# Fitting a minibinder to a GNAT acetyltransferase surface

The surface covered by this binder spans helices, strands and loops, mixing acidic side chains with aromatic rings and small polar groups. It belongs to an acetyltransferase (GNAT) domain-containing protein from Gammaproteobacteria.

Target sequence: MEFQQYTSEHRTKCVEVFDSNIGKYFDLSEREEFIAFLDSLNESGDYYVYVKDNRVLACGGIGVNSTVASLDWGVVHRDLHGQGLGTNLTDFRLVRLKANSAIDVVKIETSQHTEGFYKKRGFMTTKVVKNGFGEGIDCVSMEYRVAL

Starting minibinder, 94 residues: DSLFERDFEFLARNLDSFSIRDLLREFRRFVIRNFGRRLYELFIRRFDRRRVTEREQYNYVKRLLREVRSSEFRDDPRGQRRYLRRKLLRRYFQ

Computed backbone of the complex, before any changes:
Amino acid sequence: MEFQQYTSEHRTKCVEVFDSNIGKYFDLSEREEFIAFLDSLNESGDYYVYVKDNRVLACGGIGVNSTVASLDWGVVHRDLHGQGLGTNLTDFRLVRLKANSAIDVVKIETSQHTEGFYKKRGFMTTKVVKNGFGEGIDCVSMEYRVAL
Amino acid sequence: DSLFERDFEFLARNLDSFSIRDLLREFRRFVIRNFGRRLYELFIRRFDRRRVTEREQYNYVKRLLREVRSSEFRDDPRGQRRYLRRKLLRRYFQ
């Protein structure tokens, strides 16, 4: 499985992947934020896509600030959940972050529906805001300690 | 770009002089003037989702502005503007 760098040609296809997750995993109010985020990216992008048969199946990015990194806007097409794409996307991003010796911690915000997925990968919950992303979608903050 | 440079320099020069309320007010004005009201509203939603206090918002804003000033773009106002826009739109609150 190979991820490639996001470019503006992927914009509409990434929004389709995001839209497939509205309701359970993302609130509709986050759609505008995601689109604005994509439009803020440039060619040096820390955002990646998995393309198969001219479709985007998964996308997600990383962020780095000093010793703290993040996983940004990771989304797998709703119809393809449970097929290992989420694992592959997360592992791809973590491998890249672990190669950076300056990174001490990786932080994420996710829903209560995906919290267990990240726990199995070594993330620990640090804060929960009930309905933080919208009615029925909690904002779950989690951390992964790199090294040691 | 000259507007961004002047506004950013004002904030950066006075960063340690602002009260919590004054910094947050000036930061709101700065973002709206240089990036638009829509971008500010998307950004502020991140604080609301996390129920962050004004002190936590203040600390985040100070850290962000110091980061931009000391970054690889410290003498590049266009680079500073692009970098800041990207940070304002990240989902993760750092």
């Amino acid at each position: 499985m190979e991820f490639q760098q996001y470019t503006s040609e992927h914009r509409t296809k990434c929004v389709e992947v995001f839209d497939s997750n509205i309701g359970k995993y993302f609130d509709l109010s986050e759609r505008e934020e995601f689109i604005a985020f994509l439009d803020s990216l440039n060619e040096s992008g820390d955002y990646y896509v998995y393309v198969k048969d001219n479709r985007v199946l998964a996308c997600g990015g990383i962020g780095v600030n000093s010793t703290v990194a993040s996983l940004d806007w990771g989304v797998v097409h709703r119809d393809l959940h449970g097929q290992g794409l989420g694992t592959n996307l997360t592992d791809f991003r973590l491998v890249r972050l672990k190669a950076n010796s300056a990174i001490d911690v990786v932080k994420i915000e996710t829903s209560q529906h995906t919290e267990g997925f990240y726990k199995k990968r070594g993330f620990m919950t640090t804060k929960v805001v009930k309905n933080g992303f919208g009615e029925g979608i909690d904002c779950v903050s989690m951390e992964y300690r790199v090294a040691l | 770009d000259s507007l961004f440079e002047r506004d950013f320099e004002f904030l950066a020069r006075n960063l340690d002089s602002f009260s919590i309320r004054d910094l947050l007010r000036e930061f709101r004005r700065f973002v709206i003037r240089n990036f638009g009201r829509r971008l500010y509203e998307l950004f502020i939603r991140r604080f609301d989702r996390r129920r962050v206090t004004e002190r936590e918002q203040y600390n985040y804003v100070k850290r962000l502005l110091r980061e931009v000033r000391s970054s690889e773009f410290r003498d590049d106002p266009r680079g500073q503007r692009r970098y800041l826009r990207r940070k304002l739109l990240r989902r993760y609150f750092q």

Every structure here is computed, and every verdict comes from a predicted interface score rather than a measured affinity. Each step makes one or more replacements in the template, meaning the best binder so far. At the outset, the binder cannot be placed on the target with confidence.

## The binder's helices and loops

Step 1. What does R85→Q do in helix 5?

Prediction: Affinity is expected to stay about the same, and the template is unchanged. Glutamine removes a positive charge while remaining polar, but neither version has a reliable position on the target.

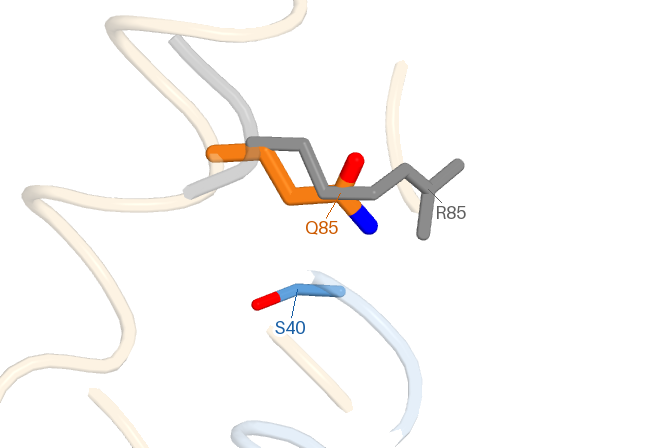
R85→Q with target S40, showing the old side chain in gray, the new one in orange and the target in blue. In every panel, a dashed line is a polar contact in that particular model; some don't hold up in repeat predictions, and the text doesn't count them.

Step 2. How about L42→N in helix 3, with R51→E in the following loop?

Prediction: The pair is inferior by the score and is dropped. Asparagine suits a helix less well than leucine, and glutamate reverses a charge. Either could matter, but there are no dependable contacts to compare.

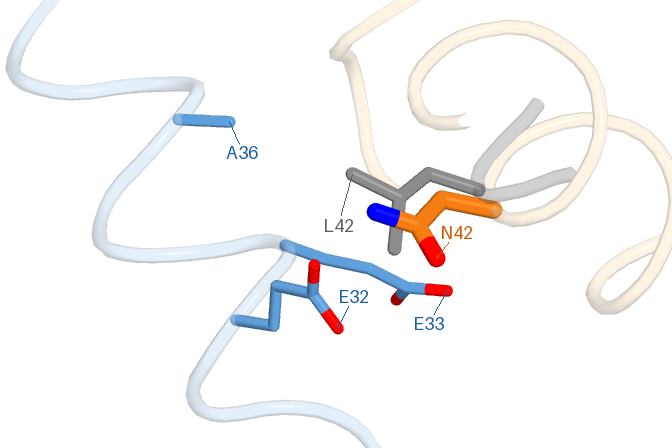
L42→N with target E32, E33 and A36.

Step 3. What follows from R49→S in helix 3, L89→V in helix 5 and F93→V in the tail, the binder's C-terminal loop?

Prediction: This variant is predicted to bind worse, so the starting template stays. All three side chains shrink, and with the binder's placement still uncertain, contacts cannot explain the decline.

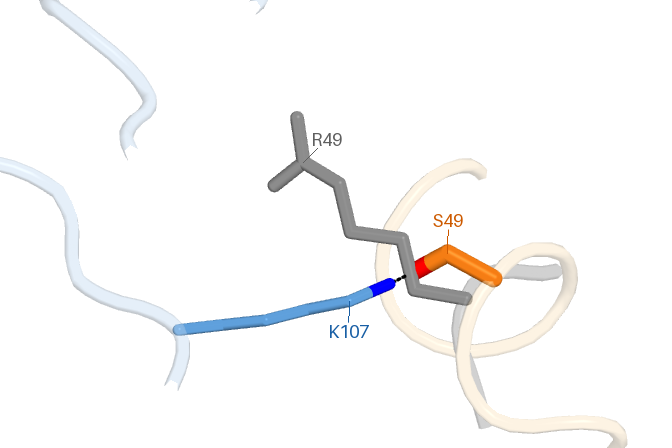
R49→S with target K107, the old binder laid onto the new pose.

Step 4. What about E67→D in helix 4 and R91→L in the tail?

Prediction: Together they are expected to reduce affinity, and neither is kept. One shortens an acidic side chain, while the other trades a positive charge for hydrocarbon. The modelled complex remains too uncertain to show which matters.

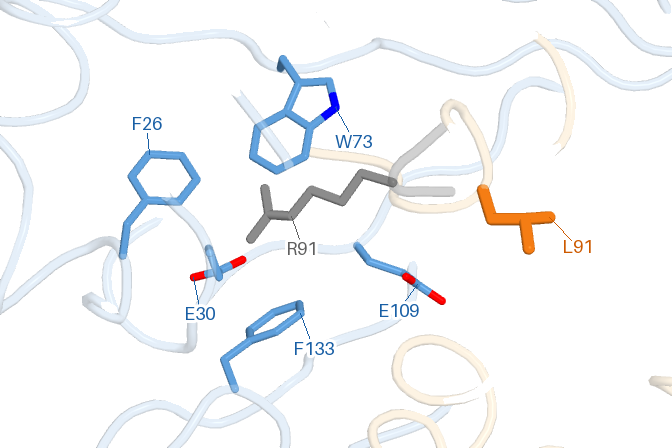
R91→L with target F26, E30, W73, E109 and F133.

Step 5. How does the tail respond to R90→Q, Y92→R and Q94→F?

Prediction: The design is predicted to bind better and becomes the template. Previously unsettled, the binder now takes a definite position. Its Q90 rests against target D72, and its F94 grazes target K107 and E109. Binder R92 lies along target S70, K107, I108 and E109, forming a salt bridge with E109 but sitting near the like charge of K107. This step alone cannot divide the credit.

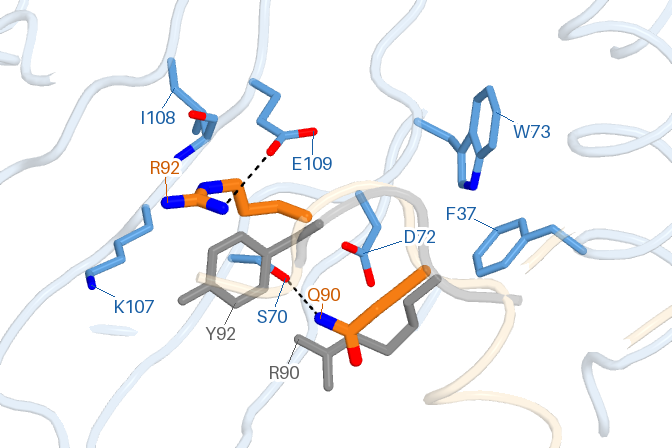
Y92→R and R90→Q with target S70, D72, K107, I108 and E109.

## Around the target's acidic helix and strands

Step 6. What happens with R45→T and R46→I in helix 3, plus R92→I in the tail?

Prediction: A large loss of affinity is expected, and the template stands. In the template, R45 hydrogen-bonds to the backbone of target S29, R46 brushes target E33, and R92 pairs with target E109. The variant has no reliable placement, perhaps because three positive charges disappear opposite an acidic surface.

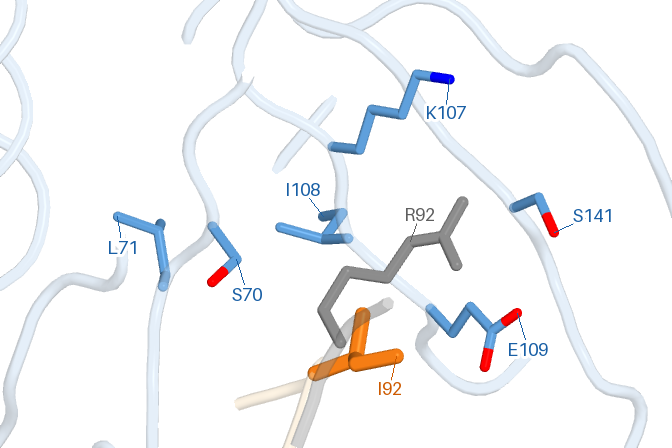
R92→I with target S70, K107, I108 and E109.

Step 7. What does R49→W do on its own in helix 3?

Prediction: It is far inferior by the score and is discarded. Binder R49 forms a salt bridge with target E33 and leans on G132 and F133. With tryptophan, the complex becomes uncertain. A rigid, neutral ring cannot make that salt bridge and may also fit poorly against the target loop.

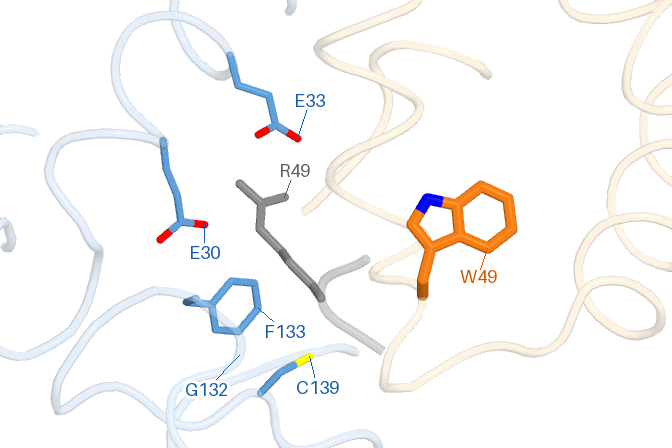
R49→W with target E33, G132 and F133, the variant laid onto the earlier design's pose.

Step 8. How do R49→K, R51→Y and Q90→N fare together?

Prediction: This combination is predicted to bind far worse and is set aside. Besides the contacts of R49, the template has R51 against target V129 and Q90 against target D72. None can be traced confidently in the variant. Two replacements look conservative, but the loss cannot be assigned to any one of the three.

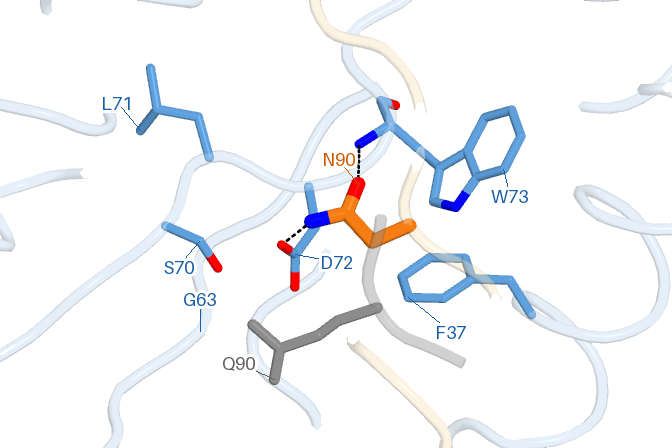
Q90→N with target F37, S70, D72 and W73.

Step 9. What comes of R38→W, E67→K and K87→P, in helices 3, 4 and 5?

Prediction: They are expected to reduce affinity, so the template holds. Beforehand, binder R38 makes a salt bridge with target E32, binder E67 contacts target N65 and hydrogen-bonds to the S66 backbone, and binder K87 hydrogen-bonds to the target V64 backbone. Afterwards, the placement is unreliable. The missing charge pair and proline's tendency to disrupt helices are both plausible causes.

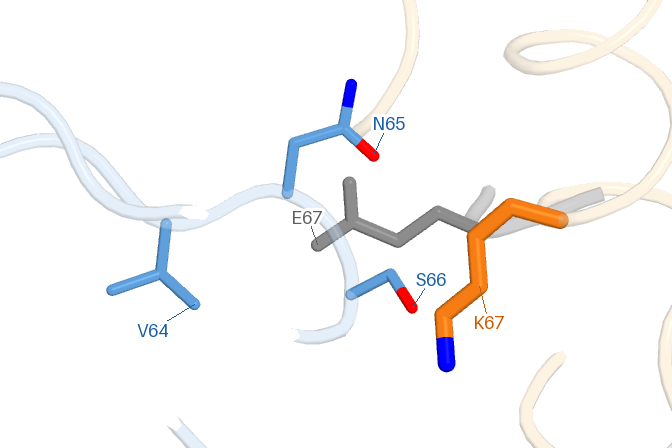
E67→K with target V64, N65 and S66.

## The tail and the target's E109 region

Step 10. What is the effect of R86→L in helix 5, with R92→K and F94→W in the tail?

Prediction: By the score the variant is far inferior, and it is dropped. Template R86 rests on target L41, while template R92 and F94 meet target K107 and E109. Leucine might seem a natural partner for L41, and lysine preserves a charge, yet the combination leaves the binder without a settled position.

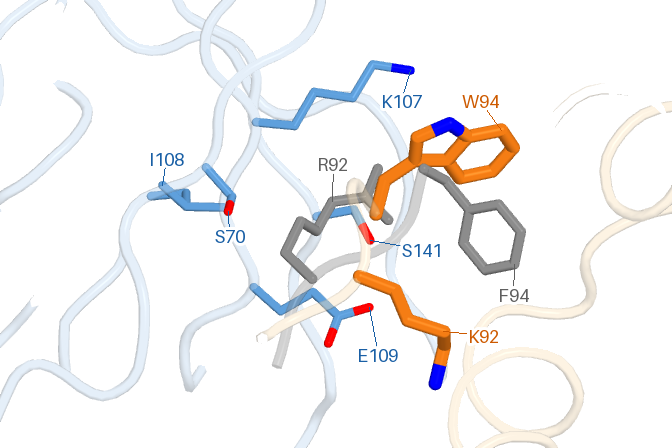
F94→W and R92→K with target S70, K107 and E109.

Step 11. What does R92→Y do alone?

Prediction: It is expected to enhance affinity and enters the template. Tyrosine gives up the salt bridge with target E109 but still lies against E109 and K107, possibly benefiting because it does not repel the lysine. Elsewhere, binder R49 gains a hydrogen bond to target S29, and the backbone of binder R91 gains one to target D72.

Since this restores the original tyrosine, the advantage over the start now rests on R90→Q, Q94→F or both.

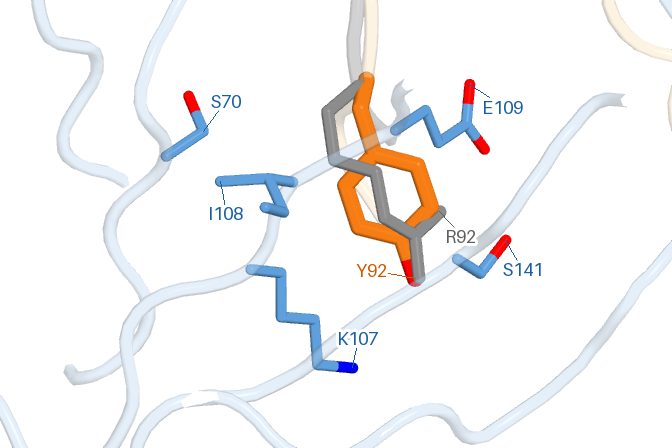
R92→Y with target S70, K107, I108 and E109.

Step 12. How about R82→N in helix 5 and F93→Q in the tail?

Prediction: The result is predicted to bind worse, and neither replacement stays. Binder R82 only skims target N42, a contact asparagine loses, and position 93 has no steady partner in either form. Although binder R38 gains packing against target E32, both hydrogen bonds from step 11 vanish, suggesting an indirect effect on how the binder sits.

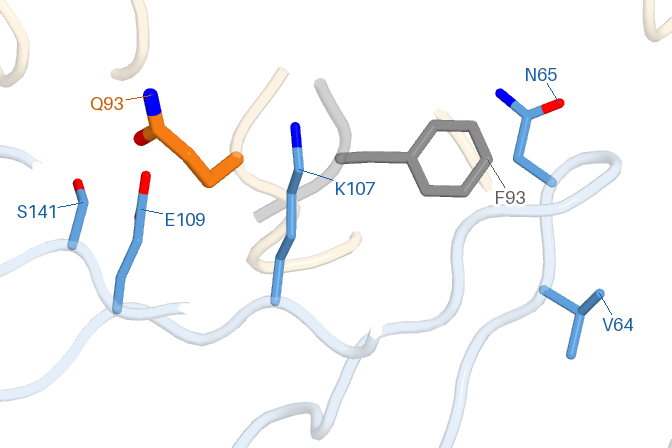
F93→Q with target V64, N65, K107 and E109.

## Binder helices and tail near target S29, N65 and W73

Step 13. What happens with R45→A in helix 3 and R63→Q in helix 4?

Prediction: Reduced affinity is expected, leaving the template as it is. Alanine loses the arginine's hydrogen bond to the target S29 backbone and its salt bridge with E33. Glutamine loses only a faint touch on target N65, making position 45 the likelier cause. Binder E67 gains a hydrogen bond to N65, but the two from step 11 again disappear.

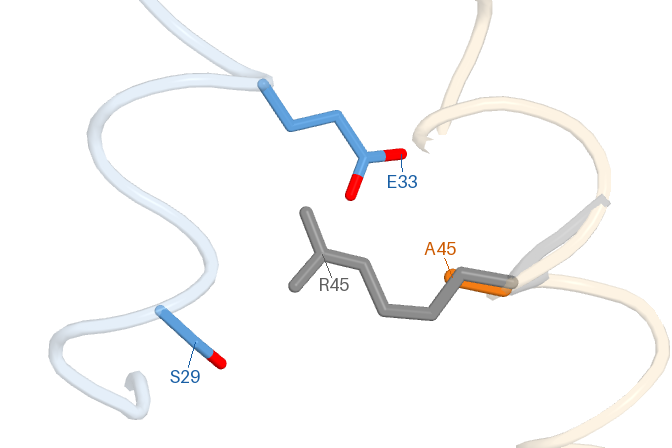
R45→A with target S29 and E33.

Step 14. How does helix 4 respond to R55→E and E67→G?

Prediction: The pair is superior by the score, and both carry forward. Position 55 has no lasting target contact before or after, and glycine merely grazes target N65, where glutamate fits more closely. The contacts do not explain this gain.

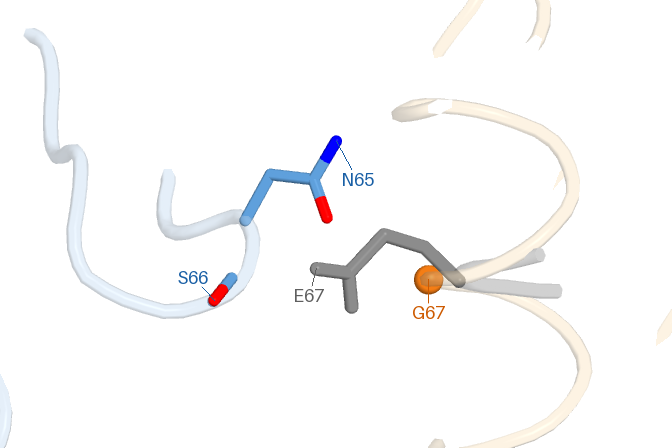
E67→G with target N65 and S66.

Step 15. What about R49→K in helix 3, now with R63→V in helix 4?

Prediction: This design is predicted to bind better and takes over as template. Lysine hydrogen-bonds to target S29, giving up arginine's salt bridge with E33 and contact with G132. Binder R50 picks up G132 while losing packing against target E109, and binder R51 leaves target V129. Position 63 still only brushes target N65.

R49→K also appears in step 8, with different companions and a different template, so context seems to matter. Neither replacement here is tested alone.

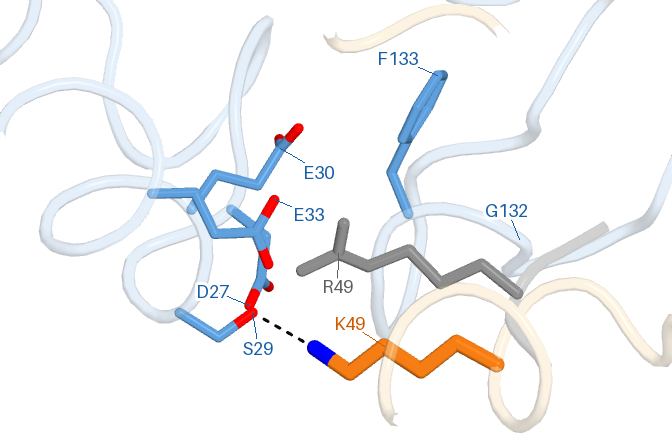
R49→K with target S29, E33, G132 and F133.

Step 16. What follows from Y83→F and R86→K in helix 5, with R91→K in the tail?

Prediction: These replacements are expected to reduce affinity sharply and are not adopted. Binder position 83 loses its light contact with target N65. Binder K86 still meets target L41 but loses F37 and the salt bridge with D46. Binder K91 retains target F26, W73, F133 and the E30 salt bridge, but its backbone no longer hydrogen-bonds to D72.

Farther away, binder R50 and R51 change partners, and binder E56 loses a salt bridge with target K127. Preserving charge appears insufficient, perhaps because arginine's broad, flat tip offers contacts that lysine cannot.

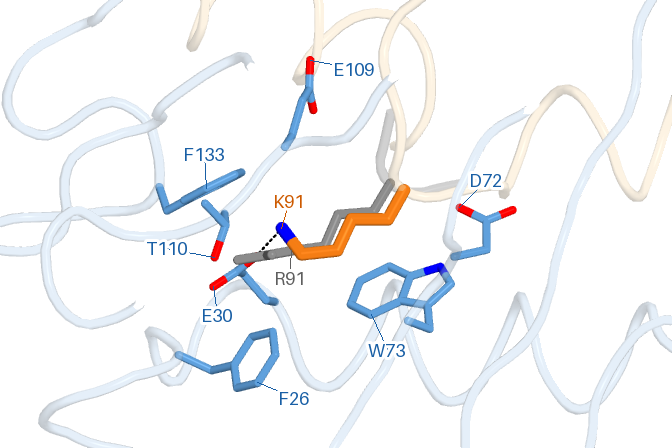
R91→K with target F26, E30, D72, W73 and F133.

## What this surface wants from a binder

The best design comes from step 15. It carries R49→K, R55→E, R63→V, E67→G, R90→Q and Q94→F, has a confidently modelled interface, and is predicted to bind far better than the start.

Final sequence: DSLFERDFEFLARNLDSFSIRDLLREFRRFVIRNFGRRLYELFIRRFDKRRVTEEEQYNYVKVLLRGVRSSEFRDDPRGQRRYLRRKLLQRYFF

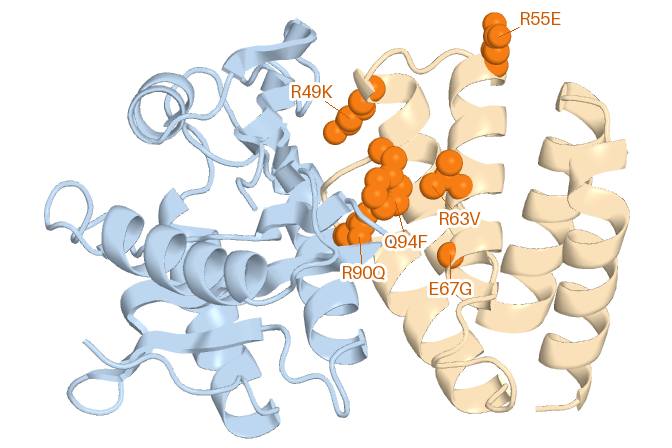
The whole final complex, with the target pale blue, the binder pale orange and side chains that differ from the start as orange spheres.

The predictions favor long, positive side chains along binder helix 3. R38 and R50 pair with target E32 and E109, while R45 and K49 hydrogen-bond to target S29. Binder L42 and R46 add packing on the acidic helix, and the negative binder E56 complements target K127.

In helix 5 and the tail, they favor arginines that combine charge pairing with packing: R86 against target D46, F37 and L41, and R91 against target E30, F26, W73 and F133. Hydrophobic L89 covers target A36 and F37. The preferred tail has a neutral glutamine at 90, tyrosine at 92 beside target E109, and phenylalanine at 94 against target N65 and V68.

Single replacements argue against tryptophan at 49 and for tyrosine over arginine at 92. Less directly, the grouped ones discourage stripping positive charge from helix 3, putting proline in helix 5, replacing F93, and treating lysine as interchangeable with arginine at 86 and 91.